# A minibinder against the small subunit of Marinomonas nitrite reductase

Target, the small subunit of nitrite reductase (NAD(P)H), or possibly one domain of it: MTTRWTVLCEQADLIEGAGIAAMLDGQQLALFYVPESEQKVFAISNWDPIGKANVLSRGLLANLKDQWSVASPLYKQHYELLSGQCLEEEGVQIPTWSVKLETGKVLVACE

Starting binder, 71 residues: QSLEELLEEVAGQPYIFVEGGRPRIERNSDFVEEFKRLLAGDRQAARAYAERASKRSPAASAVLDALKREQ

Predicted structure:
Amino acid sequence: MTTRWTVLCEQADLIEGAGIAAMLDGQQLALFYVPESEQKVFAISNWDPIGKANVLSRGLLANLKDQWSVASPLYKQHYELLSGQCLEEEGVQIPTWSVKLETGKVLVACE
Amino acid sequence: QSLEELLEEVAGQPYIFVEGGRPRIERNSDFVEEFKRLLAGDRQAARAYAERASKRSPAASAVLDALKREQ
Repeated sequence: MTTRWTVLCEQADLIEGAGIAAMLDGQQLALFYVPESEQKVFAISNWDPIGKANVLSRGLLANLKDQWSVASPLYKQHYELLSGQCLEEEGVQIPTWSVKLETGKVLVACE
Repeated sequence: QSLEELLEEVAGQPYIFVEGGRPRIERNSDFVEEFKRLLAGDRQAARAYAERASKRSPAASAVLDALKREQ
């Protein structure tokens, strides 16, 4: 069985270095476009468990310790975009989704 | 950040909504306009609207989060 990929948007809908919120099957994701990275696109939960709010799509991107992360707009904790790991607090990790760019489309892995 | 400033920030932002495997790009302006109209007349009605809308609108979710922080 292969992974099912669902279209989220067109690549042209993305803004470099910015987040966009996505509502996917009742879940709120934050989608980021970092064309200078190997992965290019990233999807994490929009929920900041420390700040207790859906705010991460409005966070600032940073490249810390050779890792791309987003700083929460509330308390400035960083979540690594690939793993969801909070850089400041051990034991805090948020959900991530596999996403890719293919033929001008942004796709998310569904199961 | 004041509620008015938050509403201005999110009103212009698009978001992605996927239902039944079909993506759409939506704007938050419809929520923001109706929320402001209700808020001018009845704060409880505005909050109730934001609660209902939060299941589909990130702007509504953001407004609810801000209201919870107001004490």

The site centred on the target strand running from I20 to L24. The binder's first strand paired with it, I16 and V18 supplying backbone hydrogen bonds, while its second strand lay against target V7, L8 and D13. Binder helix 1 reached target R58, and helix 4 touched target A21, M23, A53 and N54. All structures and effects on binding described here were computed, so they are plausible estimates and not measurements.

## The paired strands and their flanks

The first mutant carried E9V and I16Q; its predicted affinity fell far below that of the starting design, and it had no reliable bound model. Binder E9 had formed a salt bridge with target R58, and I16 had nestled among target L8, C9, I20 and A22. Losing the charge or placing an amide in that nonpolar pocket could each have been responsible.

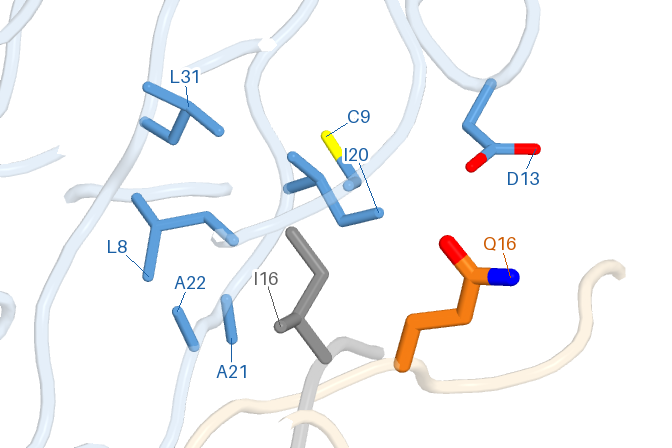
I16Q, laid onto the earlier pose, near target L8, C9, I20 and A22, with the old side chain gray, the new one orange and target residues blue. The close-ups each come from a single predicted structure, whose polar contacts are dashed; the text follows the consensus of the predictions, so the two can differ.

P23R with K55Q weakened predicted binding. The binder's proline had rested on target V7 and L8. Arginine kept V7 and formed a salt bridge with target E10, but left L8 and brought its charge near target K105, which may have cancelled the benefit. Binder position 55 only grazed target M23 either way, and new backbone bonds to target D25 did not rescue the mutant.

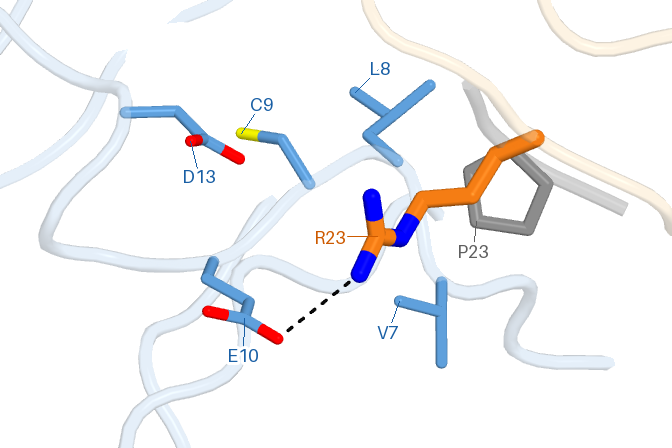
P23R beside target V7, L8 and E10.

After V18T, S54L and S61R, the binder showed a large loss in predicted affinity and could not be placed with confidence. Its V18 had paired with target M23 and leaned on L24, its S61 had hydrogen-bonded to target N54, and its S54 had been marginal. A more polar strand residue or a bulky arginine might each have upset the fit.

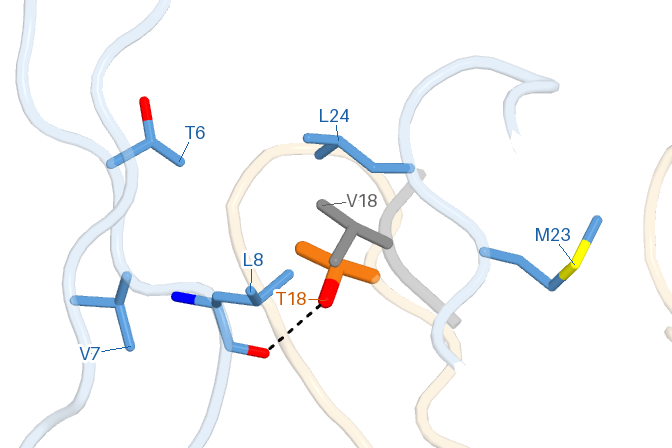
V18T near target L8, M23 and L24.

The next mutant combined E9D, I16L and P23A; computed affinity dropped sharply. Aspartate kept the salt bridge to target R58, and leucine kept the strand pairing. However, L16 no longer reached target L8, and A23 gave up V7 and only brushed L8. Thinner packing around target L8 was the likeliest cause.

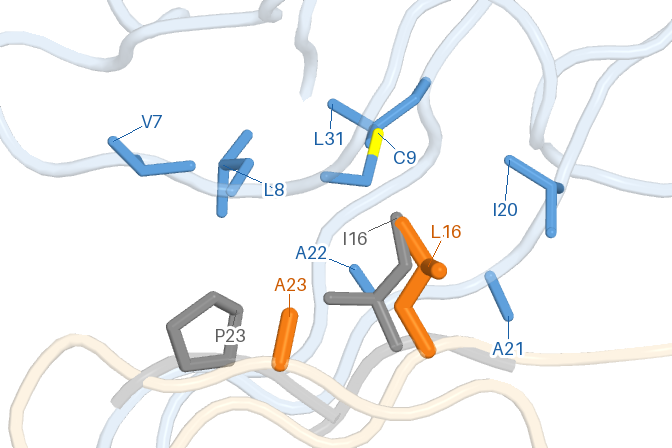
I16L and P23A around target V7, L8, C9 and I20.

## Target M23 and the N54 loop

F17L with D65E greatly improved predicted binding. Binder L17 lay on target M23, as the phenylalanine had. On helix 4, the longer E65 kept the contact with target A53 and the bond to the N54 backbone, and added packing and further hydrogen bonding with N54. This mutant became the running best, although the comparison could not separate its mutations.

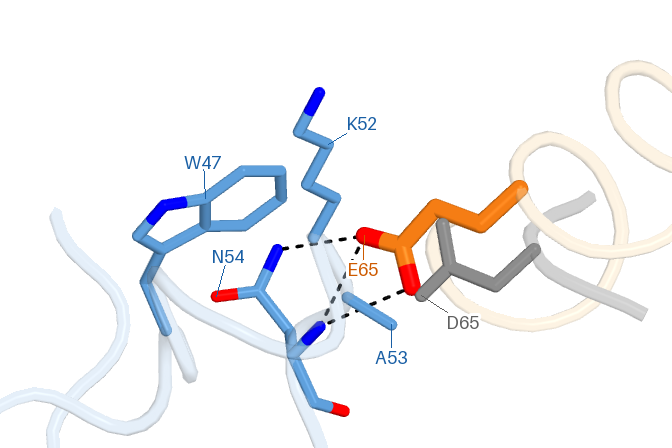
D65E beside target A53 and N54.

After E9R and L17R, expected affinity was far lower than for the running best. Binder position 9 now presented a positive charge to target R58 in place of a salt bridge, and R17 largely withdrew from target M23. Both charge repulsion and lost nonpolar contact probably contributed.

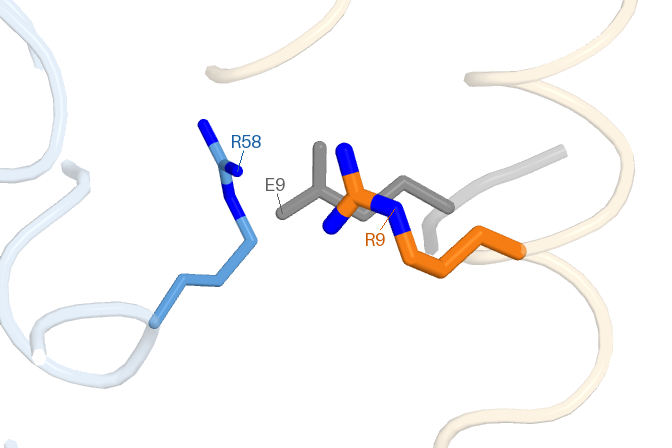
E9R next to target R58.

A mutant with I16R, E65Q and R69Y followed; predicted affinity decreased steeply, and no dependable pose emerged. Arginine was presumably too long and too charged for the pocket that binder I16 had filled. The mutant also neutralised E65 beside target N54 and replaced R69, which had only skimmed target G51 to A53, so the cause remained uncertain.

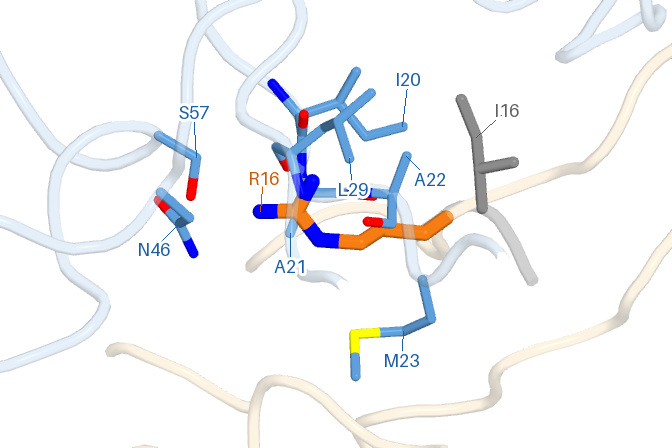
I16R, laid onto the earlier pose, near target I20, A21, A22 and M23.

Y15D with I25V greatly weakened modelled binding. The binder's tyrosine had covered target A21 and M23, whereas aspartate scarcely reached A21, and the shorter V25 slipped away from target D13. Binder E65 also lost its bonds to target N54. New contacts with target R58 and Q28 apparently could not make up for these losses.

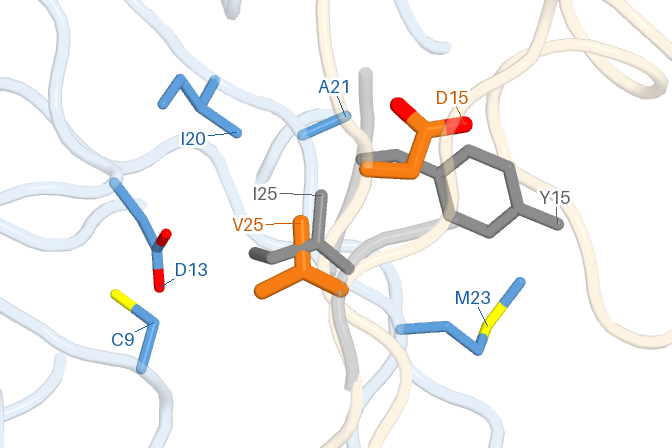
Y15D and I25V with target D13, A21 and M23.

After V10I and L17F, the binder showed a loss in predicted affinity. Its position 10 stayed at the fringe of target R58. The restored F17 still touched target M23, but neighbouring binder Y15 no longer did. Leucine may therefore have shared the methionine better with Y15, though an effect of V10I could not be excluded.

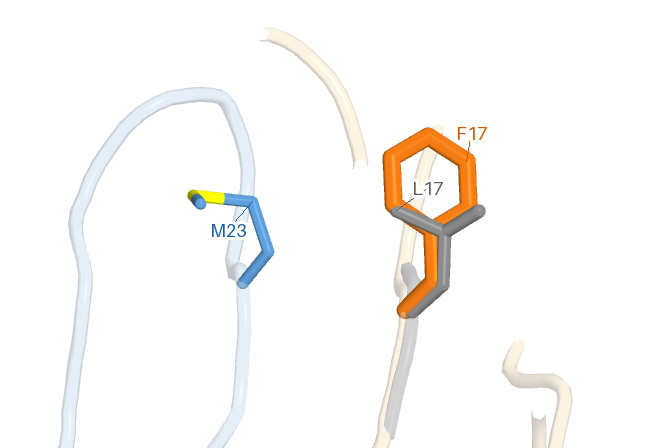
L17F against target M23.

## The L8 pocket and the edges of the site

The next mutant carried I16A, P23T and S54T; computed affinity fell far below the running best. Binder A16 preserved the backbone pairing but packed only against target A22, leaving L8, C9 and I20. Binder T23 bonded to the target V7 backbone and kept L8, while T54 remained peripheral. Strand pairing seemed insufficient without a side chain filling the pocket.

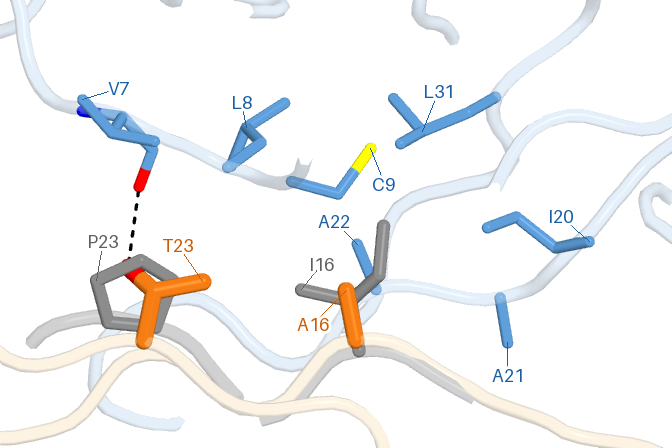
I16A and P23T near target V7, L8, I20 and A22.

E9R with I16Q severely weakened predicted binding and left no trustworthy complex. The mutations reversed the charge that had paired with target R58 and made the pocket residue polar. Each had already appeared in a poor mutant, but neither had been tested alone.

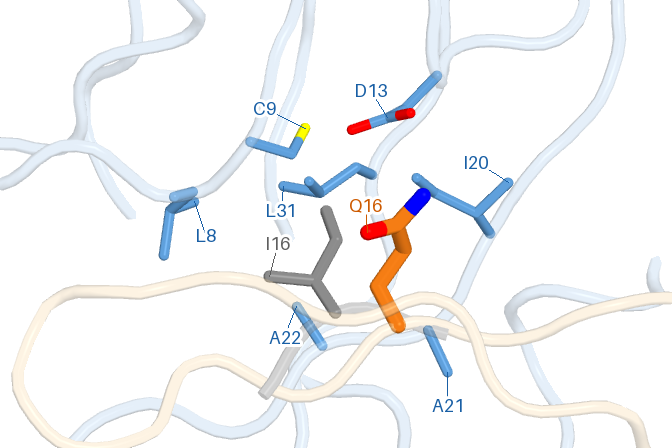
I16Q near target L8, C9, I20 and A22.

After D30A and E65D, predicted affinity was about level with the running best, which was retained. Binder position 30 made no lasting target contact. Aspartate at 65 gave up the extra interactions with target N54 but kept A53 and the backbone bond. Unless D30A compensated, those extras mattered little, pointing to F17L as the main source of the earlier gain.

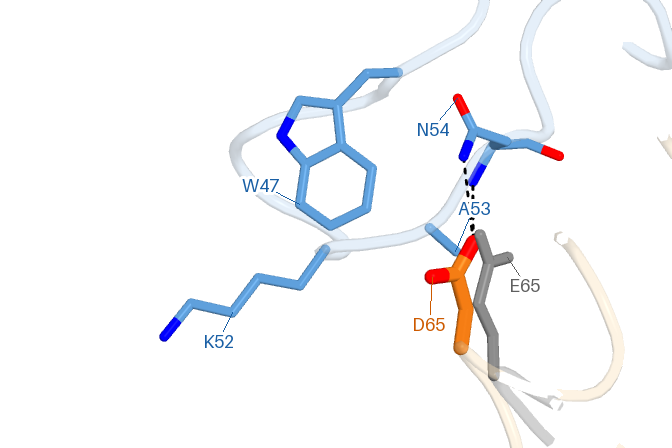
E65D beside target A53 and N54.

## Target R58 and neighbouring surfaces

A mutant then combined G12Q, Q13D and A62V; predicted affinity increased, and it became the running best. Binder Q13 had merely rested against target R58, whereas aspartate formed a salt bridge with it. Binder Q12 made no steady contact, and V62 lightly touched target N54 and V55. Helix 1 gained packing on target V55, R58 and L74, while E65 lost its bonds to N54. The added charge pairing was a plausible explanation, though it was not isolated.

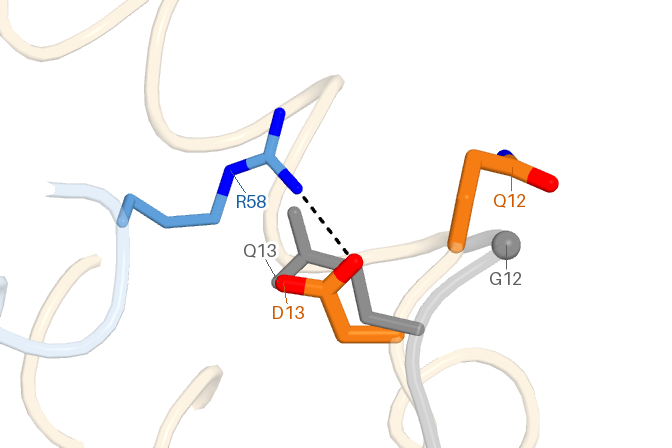
Q13D and G12Q near target R58.

Y15L, I16Y and P58A together greatly weakened expected binding, with no convincing pose. Binder Y15 and P58 had both covered target A21 and M23, with P58 also reaching Q28. Shrinking them may have exposed that patch, and tyrosine may have overfilled the pocket at binder position 16.

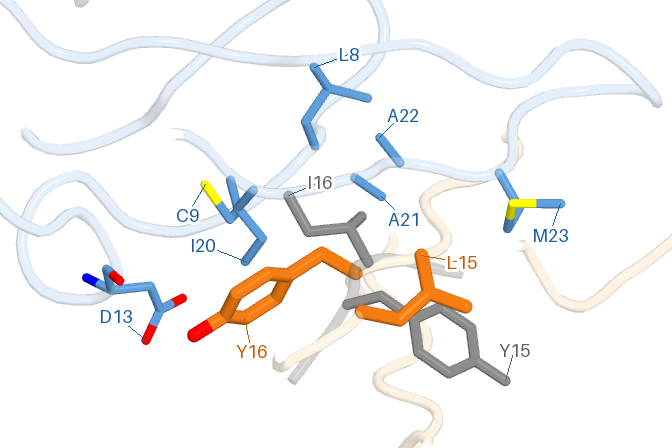
I16Y and Y15L, laid onto the earlier pose, near target L8, I20, A21 and M23.

After L6V and V32Y, the binder showed a gain in predicted affinity, and both mutations were carried forward. Binder V6 kept target V55 and P73 but released R58 and L74. Binder V10 also left R58, and Q1 gained a backbone bond to target P73. The smaller side chain may have let helix 1 settle differently, while Y32, lacking steady target contact, could have acted through the fold. The contacts did not settle the question.

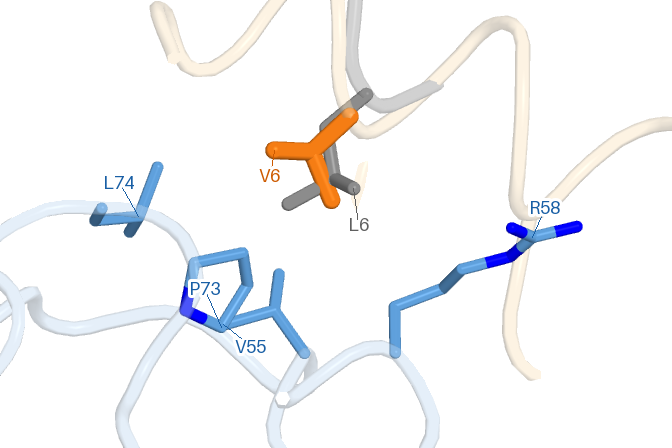
L6V among target V55, R58, P73 and L74.

The next mutant carried D13L and P58S; modelled affinity decreased sharply, and its placement was unreliable. The binder lost the aspartate that had paired with target R58, along with the proline ring that had sat on target A21, M23 and Q28. Either loss could have explained the result.

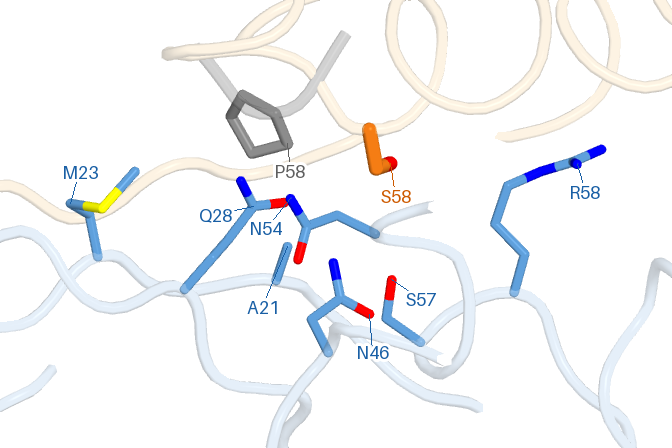
P58S near target A21, M23 and Q28.

S54Y with R69D weakened predicted binding. Despite its size, binder Y54 hardly met target M23. In the running best, binder R69 had hydrogen-bonded to the backbone of target G51 and K52, and aspartate made no steady contact there. A short acid cannot donate to backbone carbonyls as arginine can, which probably explained the decline.

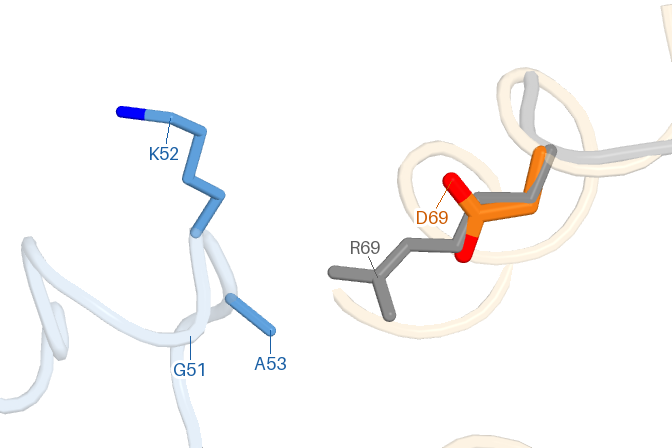
R69D beside target G51, K52 and A53.

After V18W and E65N, the binder showed a large loss in computed affinity and had no well-defined pose. Tryptophan may have been too bulky where binder V18 had paired with target M23 and packed against L24. Asparagine replaced a glutamate that had lain on target W47 and A53, but the earlier tolerance of aspartate there made V18W the stronger suspect.

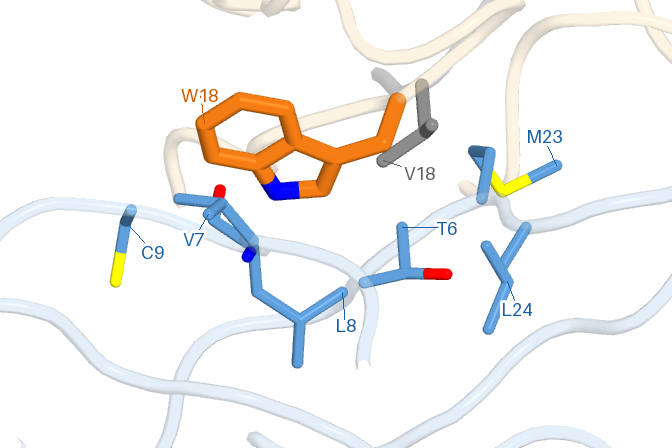
V18W, laid onto the earlier pose, near target L8, M23 and L24.

## What the target wants

The best design overall carried L6V, G12Q, Q13D, F17L, V32Y, A62V and D65E. It was predicted to bind far better than the start, with a confidently modelled interface.

Its sequence: QSLEEVLEEVAQDPYILVEGGRPRIERNSDFYEEFKRLLAGDRQAARAYAERASKRSPAASVVLEALKREQ

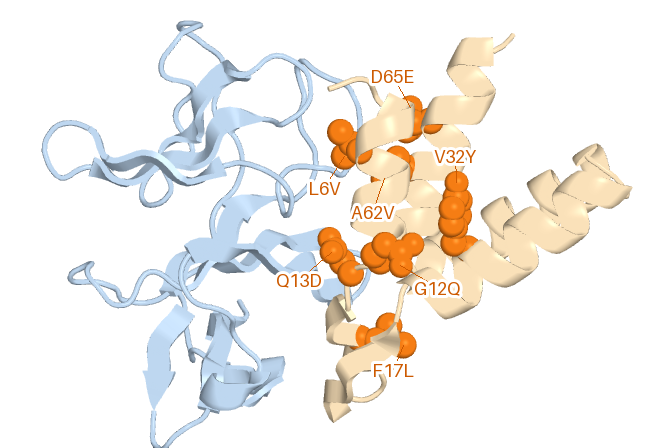
The final complex, with the target pale blue, the binder pale orange and side chains that differ from the start as orange spheres.

The predictions favored a binder strand paired with target A21 and M23, with isoleucine at binder position 16 filling the pocket of target L8, C9, I20 and A22. Around it they favored nonpolar cover: binder Y15, L17 and P58 over target M23, a compact V18 against target L24, and P23 on target V7 and L8. At the edges they favored acids at binder positions 9 and 13 facing target R58, a small hydrophobic residue at 6, either acid at 65, and arginine at 69 for the target's loop backbone.

They argued against any tested replacement of binder I16, polar or charged substitutions along the paired strand, bulk at position 18, and positive charge facing target R58. Because every mutant combined mutations, these preferences remained inferences, best supported where a position was varied repeatedly.